# Reshaping a nanobody against a KTSC domain-containing protein

The target, a KTSC domain-containing protein: MSETTAPRIRLDDVESSQIHSIGHDPATSTLAIRFTKGYGAKRGPGSLYHYSNFSPAEFEAFKAADSLGKHFGQYIKPFPAKYPYHKVAEEQQAA

The starting nanobody: QVQLVETGGGLVQPGGSLRLSCTASGFTDSNYPMNWVRQAPGKGLEWLSGISGNGKITYYVDSVKGRFTISRDNAKNTLYLQMNSLQPDDTAVYFCARVDDDPSSPPGYFAYWGQGTQVTVSS

Computed backbone of the complex, before any changes:
Amino acid sequence: MSETTAPRIRLDDVESSQIHSIGHDPATSTLAIRFTKGYGAKRGPGSLYHYSNFSPAEFEAFKAADSLGKHFGQYIKPFPAKYPYHKVAEEQQAA
Amino acid sequence: QVQLVETGGGLVQPGGSLRLSCTASGFTDSNYPMNWVRQAPGKGLEWLSGISGNGKITYYVDSVKGRFTISRDNAKNTLYLQMNSLQPDDTAVYFCARVDDDPSSPPGYFAYWGQGTQVTVSS
């Protein structure tokens, strides 16, 4: 089955230099992260990624971290086989 | 030059034990999270276990949980996999691997691999 789109996951903005917003779908155990793009005054939302096998308890720990960017880099990014991921294709509305 | 080198593989009887080692050199951050992955003959890669940079958090695939133990000695830049209760279907080449730690790179793929060490479980 080719992966075409994932269900939308509500994102909440966060305070992080690396991460713009995060969300979670507990029914599918899917973490959504929108990373930041740009720098300084031009910083804004960047690419969206979904990570699988990410439990509700793991999401609560992530949300509670002192630094979301550091938590991601230490506990999520290094383990891609535990948390398989894909970049979510985002397209303009069809004409 | 960055390098990962696995040792400790060999031939072992069913039910036996082996300890694999993986020594890291040349990395800017030697205490980065690490993983063990294996490839059985004619099969794809199978992730087995991961460990955080400080060694406090460990992860295992269900098929090895309770039999395999990941650990590390950061003073020696060495990652370990203690394998107990080995069975013939554990026969594989075992690799240590780590994700690219450059914050500007794409999230989460194994960028660095050792050459692997052969484990053969046979009577």

The site centred on a target loop running from K77 to K82. The binder's CDR1 lay against target P78 and F79, CDR2 reached target Y75 on the adjoining helix, and framework W47 rested on target A81 and K82. CDR3 met target K77, P78 and P80 and extended to the target's strand residues Y49 and Y85. Numbering is sequential along each chain rather than by an antibody scheme.

All structures and binding changes here were computed, not measured. Each step was compared with the best design so far, called the parent.

## Around the target's central loop

The first step was P33Y+Y59V. Binder P33 had rested on target Q74, P78 and F79, and binder Y59 on target F79 and K82. With both applied, predicted binding was reduced. The variant could not be placed reliably on the target. Crowding at 33 or loss of the aromatic ring at 59 could have been responsible.

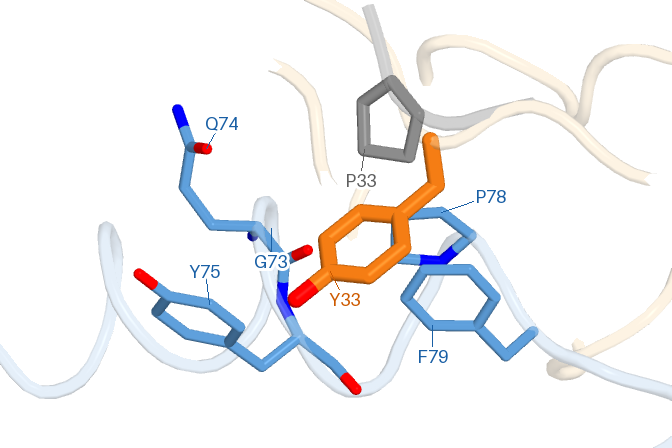
P33Y is laid onto the parent's pose, with the old side chain gray, the new one orange, and target residues including Q74, P78 and F79 blue. These views use one predicted model apiece and draw its polar contacts as dashes; only those that persist from model to model count as bonds in the text.

Next came G50K+D100E. In CDR2, G50 had only grazed target F79, as D100 in CDR3 had grazed target K77. Under this pair, modelled binding was worse, and no dependable arrangement emerged. A long, charged lysine may have lacked room where glycine had been, though this step could not separate the replacements.

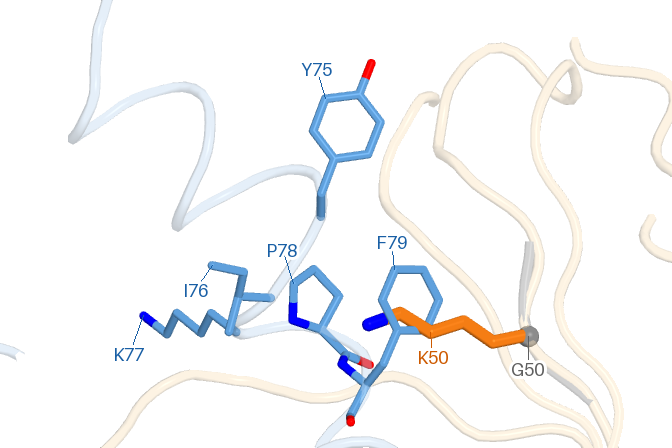
G50K is overlaid on the parent's pose beside target Y75, P78 and F79.

N35F replaced a CDR1 asparagine that had hydrogen-bonded to the backbone of target P78. Introducing it brought a decline in predicted binding and left the binder's position uncertain. Phenylalanine is bulkier and lacks asparagine's amide, so it probably gave up that bond while demanding more space.

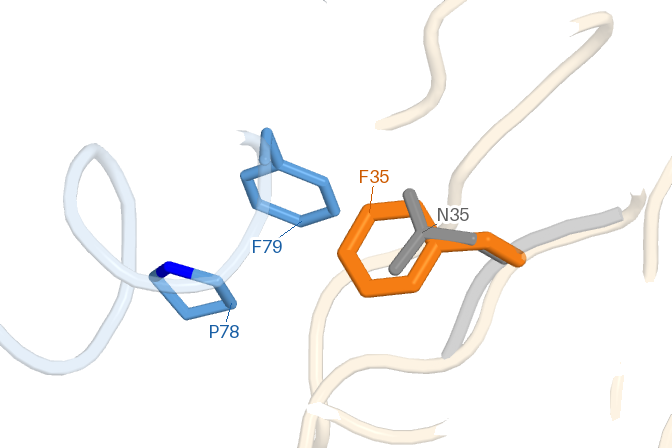
N35F is superimposed on the parent's pose next to target P78 and F79.

N35V+P107V changed the same asparagine along with CDR3's P107, which had touched target Y49 and made a backbone hydrogen bond to target Y85. When modelled, the pair appeared to impair binding. Its contacts could not be assigned with confidence. Valine also lacks the amide, which fitted a need for hydrogen bonding at 35, but the share due to P107V was unknown.

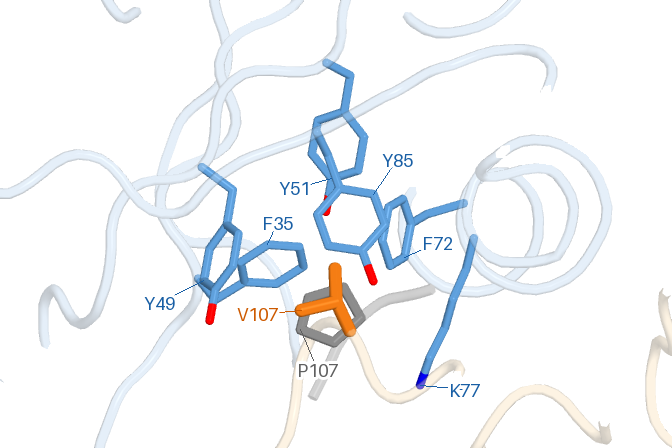
P107V is shown among target F35, Y49, Y51 and Y85.

Y32F+G50K removed the hydroxyl from a CDR1 tyrosine lying on target P78 and again replaced the binder glycine near target F79. According to the prediction, this made the binder worse at holding the target, with no trustworthy placement. The lysine was a suspect, having appeared in another unfavorable pair, but Y32F could not be cleared. The starting design remained the parent.

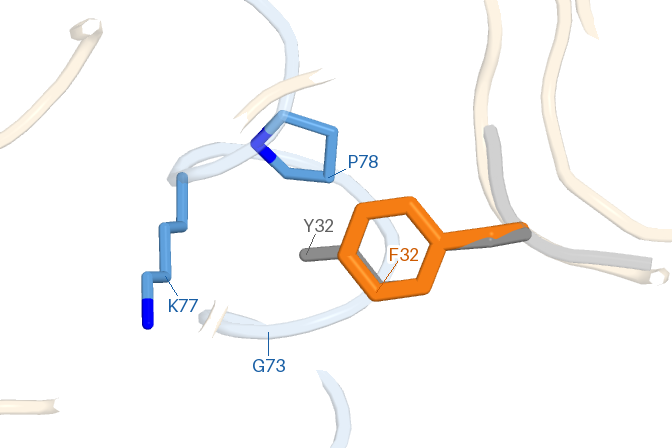
Y32F is laid onto the parent's pose near target G73, K77 and P78.

## CDR3 and the loops facing the target's helix

D100E was then tried alone, lengthening the acidic CDR3 side chain that had brushed target K77. Its computed effect was favorable for binding, and the variant became the parent. E100 still made only marginal contact with that lysine, so the contacts did not explain the gain. The result did suggest that G50K had been the burden in G50K+D100E.

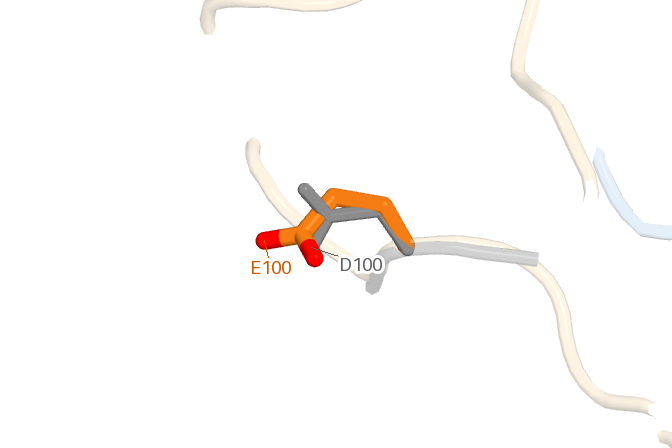
D100E is shown with no target residue near enough to be drawn.

P33R+Y59F revisited the binder proline on target Q74, P78 and F79 and the binder tyrosine on target F79 and K82. With these replacements, expected binding was greatly reduced, and no reliable complex was predicted. A flexible, charged arginine may have suited the target's nonpolar rings poorly, and removing the hydroxyl at 59 may have added to the cost.

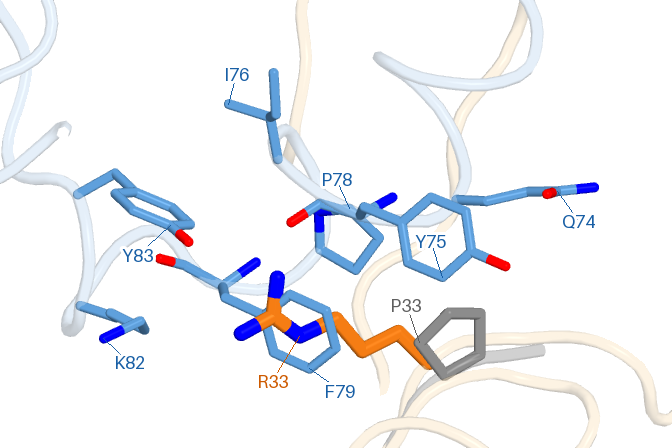
P33R is overlaid on the parent's pose among target Q74, Y75, P78 and F79.

I57V+P106I trimmed a CDR2 side chain resting on target Y75 and replaced a CDR3 proline resting on target F35. Under this pair, predicted binding was better, and both were carried forward. V57 kept its contact with target Y75, while I106 lay against target Y49. Isoleucine's branched hydrocarbon plausibly suited that aromatic surface, but either replacement could have supplied the gain.

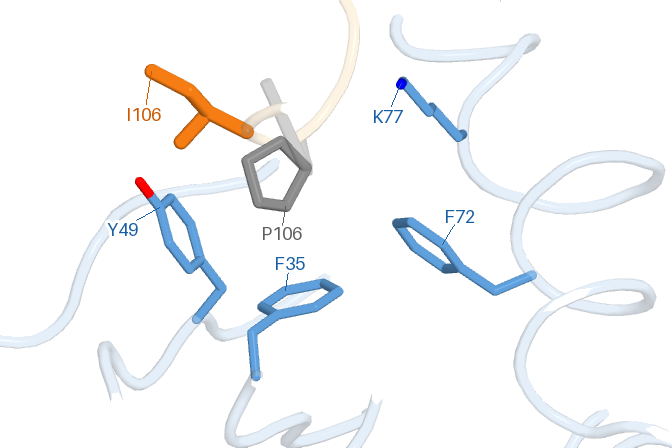
P106I is shown with target F35, Y49, F72 and K77.

G108L added a side chain to a CDR3 glycine whose backbone had hydrogen-bonded to target Y85. Introducing it produced a steep decline in modelled binding, and the variant had no dependable position. Glycine permits close approaches and backbone angles that other residues resist, so leucine may have crowded the contact or distorted the loop.

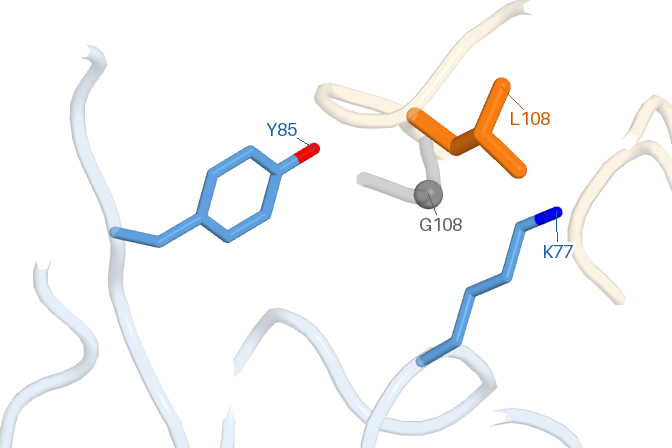
G108L is shown beside target K77 and Y85.

P107E replaced the neighbouring binder proline, which in this parent leaned on target Y85. As modelled, it appeared to enhance binding, and it joined the parent. E107 lay against target Y49 and Y85 and hydrogen-bonded to Y49. Glutamate probably suited these tyrosines by offering both a short hydrocarbon stretch and a hydrogen-bond acceptor.

Contacts also shifted elsewhere, so the benefit may not have been purely local. Binder N35 now touched target F79, binder Y59 hydrogen-bonded to the backbone of target Y75, and binder F110 reached target A81, while binder V99 lost contact with target K77.

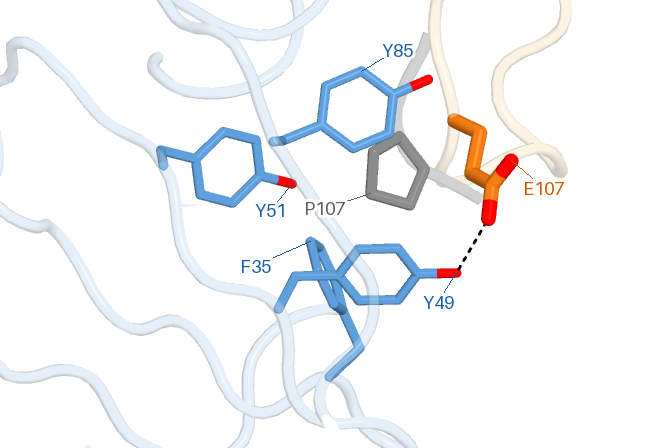
P107E is shown among target F35, Y49, Y51 and Y85.

## CDR1 and CDR2 beside target P78 and F79

Y32V put a small, branched residue in place of the binder tyrosine on target P78. The prediction was that it made the binder worse at holding the target. V32 had no consistent target contact, and binder F110 lost its contact with target A81. Valine was probably too short to reach the target's proline ring.

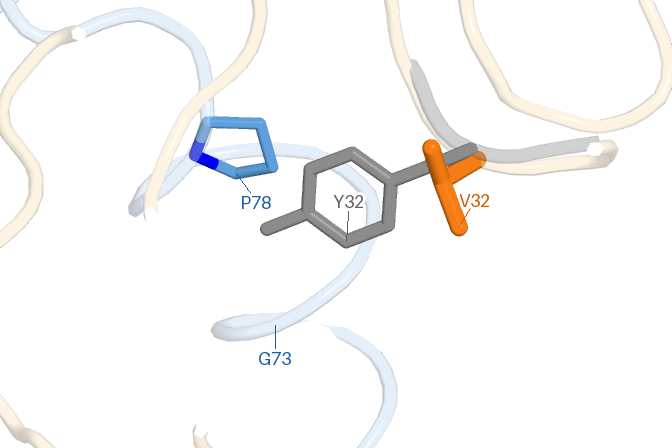
Y32V is shown near target G73 and P78.

P33W+Y59W enlarged both binder side chains. In this parent, P33 sat on target P78 and F79, while Y59 touched target F79 and K82 and bonded to the backbone of target Y75. The computed effect was strongly unfavorable, with no reliable placement. Two tryptophans may have overfilled the space around target F79, and the tyrosine's hydrogen bond may have been lost too.

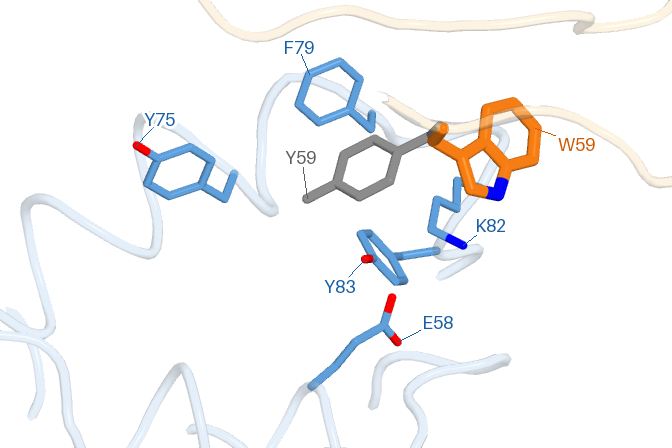
Y59W is superimposed on the parent's pose beside target Y75, F79, K82 and Y83.

Y32W offered a larger aromatic residue where the binder's tyrosine met target P78. With it applied, binding was predicted to be reduced. Like valine, tryptophan kept no steady hold on the target. Since both smaller and larger residues lost the contact, the position seemed to depend on the fit of the ring more than on bulk.

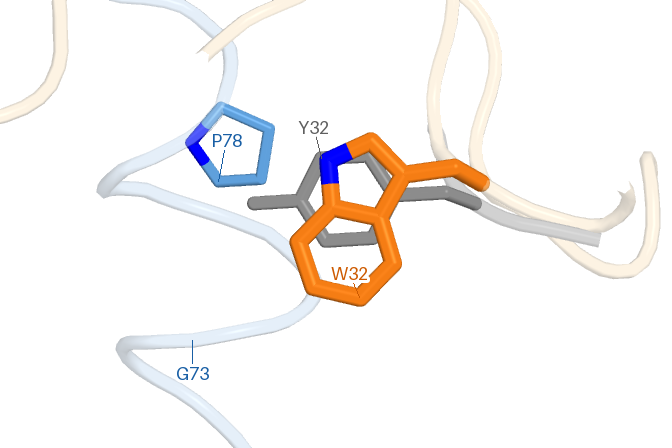
Y32W is shown with target G73 and P78.

Y32D+P33D made adjacent CDR1 residues acidic. Both had touched target P78, and P33 had also touched target F79. Under these replacements, modelled binding was far worse, and the complex was too uncertain to read contacts from. Carboxylates are costly to bury against nonpolar rings, which offered a likely reason, although neither replacement was tested alone.

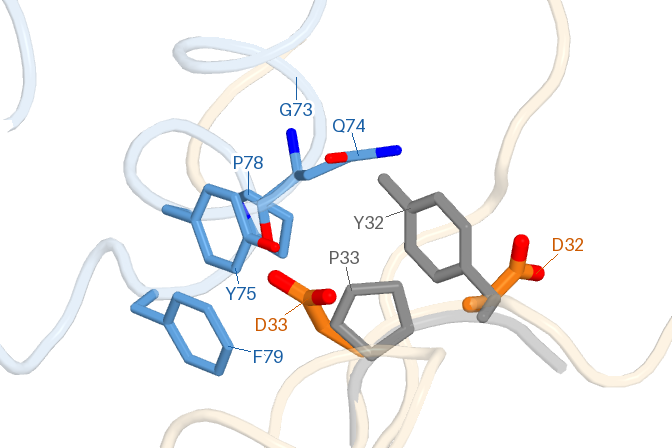
Y32D+P33D is laid onto the parent's pose near target Q74, Y75, P78 and F79.

## CDR3 between the target's strands and loop

I106M exchanged the binder isoleucine, by now touching target F35 and Y49, for an unbranched side chain. Introducing it gave essentially no shift in predicted binding, so the parent kept isoleucine. M106 retained the contact with target F35 but not Y49, suggesting that this aromatic patch tolerated different hydrophobic shapes.

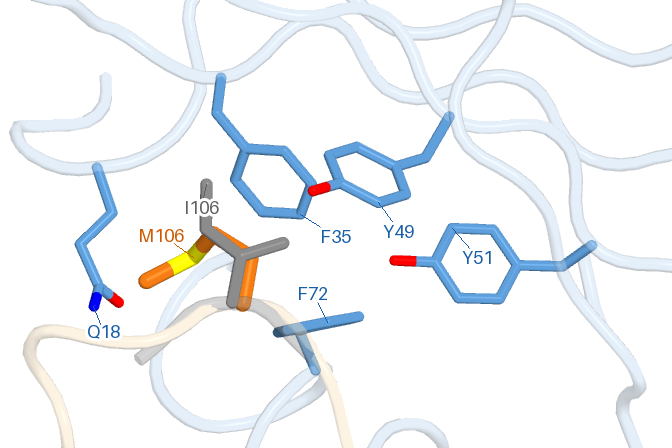
I106M is shown among target F35, Y49, Y51 and F72.

S105Q lengthened a CDR3 residue whose backbone hydrogen-bonded to target K77. When modelled, it appeared to leave binding about the same, and serine was retained. Q105 made the same bond, probably because a main-chain interaction depended little on which of these polar side chains was attached.

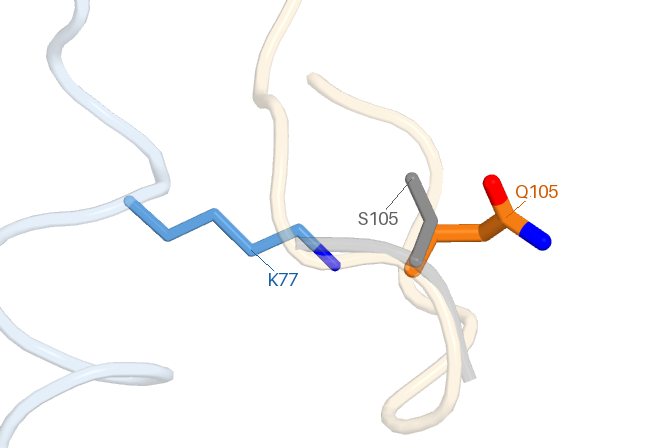
S105Q is shown beside target K77.

I106P+F110Y restored proline where the binder's isoleucine touched target F35 and Y49, and added a hydroxyl to the binder ring lying on target P80 and A81. According to the prediction, the pair weakened the binder's hold, and it was not kept. P106 touched target F35, Y49 and additionally F72, while Y110 touched target P80 but no longer A81. The hydroxyl may have shifted the ring, or proline may have constrained the loop unfavorably. Wider contact at one position did not ensure a better design.

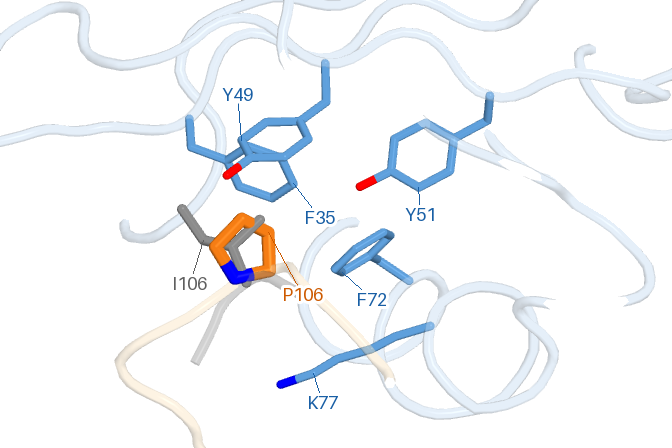
I106P is shown with target F35, Y49, Y51 and F72.

## The whole interface

The best design carried I57V+D100E+P106I+P107E. It was predicted to bind far better than the start, with moderate confidence in the modelled interface.

Its sequence: QVQLVETGGGLVQPGGSLRLSCTASGFTDSNYPMNWVRQAPGKGLEWLSGISGNGKVTYYVDSVKGRFTISRDNAKNTLYLQMNSLQPDDTAVYFCARVEDDPSSIEGYFAYWGQGTQVTVSS

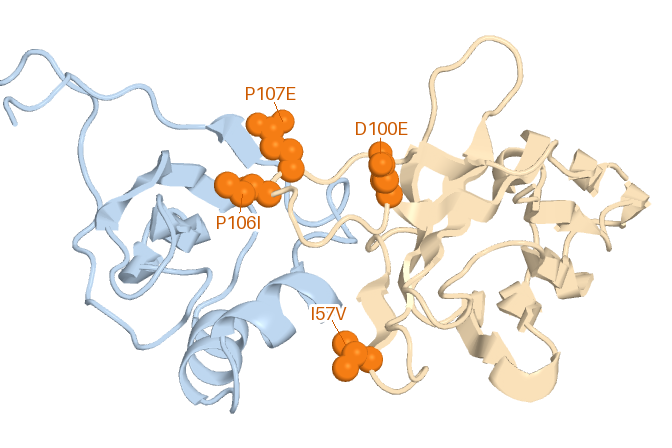
The final complex is shown with the target pale blue, the binder pale orange, and the side chains of I57V+D100E+P106I+P107E as orange spheres.

The predictions favored keeping the binder's close fit around the target's central loop: tyrosine at 32, compact proline at 33, a hydrogen-bonding asparagine at 35, and tyrosine at 59 for both packing and a bond to the target's backbone. The evidence for 33 and 59 came only from paired replacements. Binder W47, V99 and F110 supplied further nonpolar contact, although none was varied alone.

In CDR3, they favored glutamate at 107 against target Y49 and Y85, glycine at 108, and, for reasons the contacts left open, glutamate at 100. Hydrophobic isoleucine and methionine served about equally at 106, as did serine and glutamine at 105, whose backbone joined that of binder D102 in bonding to target K77. In CDR2, valine at 57 was enough to keep contact with target Y75.

They disfavored valine or tryptophan at 32, phenylalanine at 35, pairs containing lysine at 50, and especially leucine at 108 and pairs that put charge or tryptophan at 33. Overall, the predictions favored preserving the binder's shape around target P78 and F79 while matching the target's aromatic strands with nonpolar surface and a well-placed hydrogen-bond acceptor.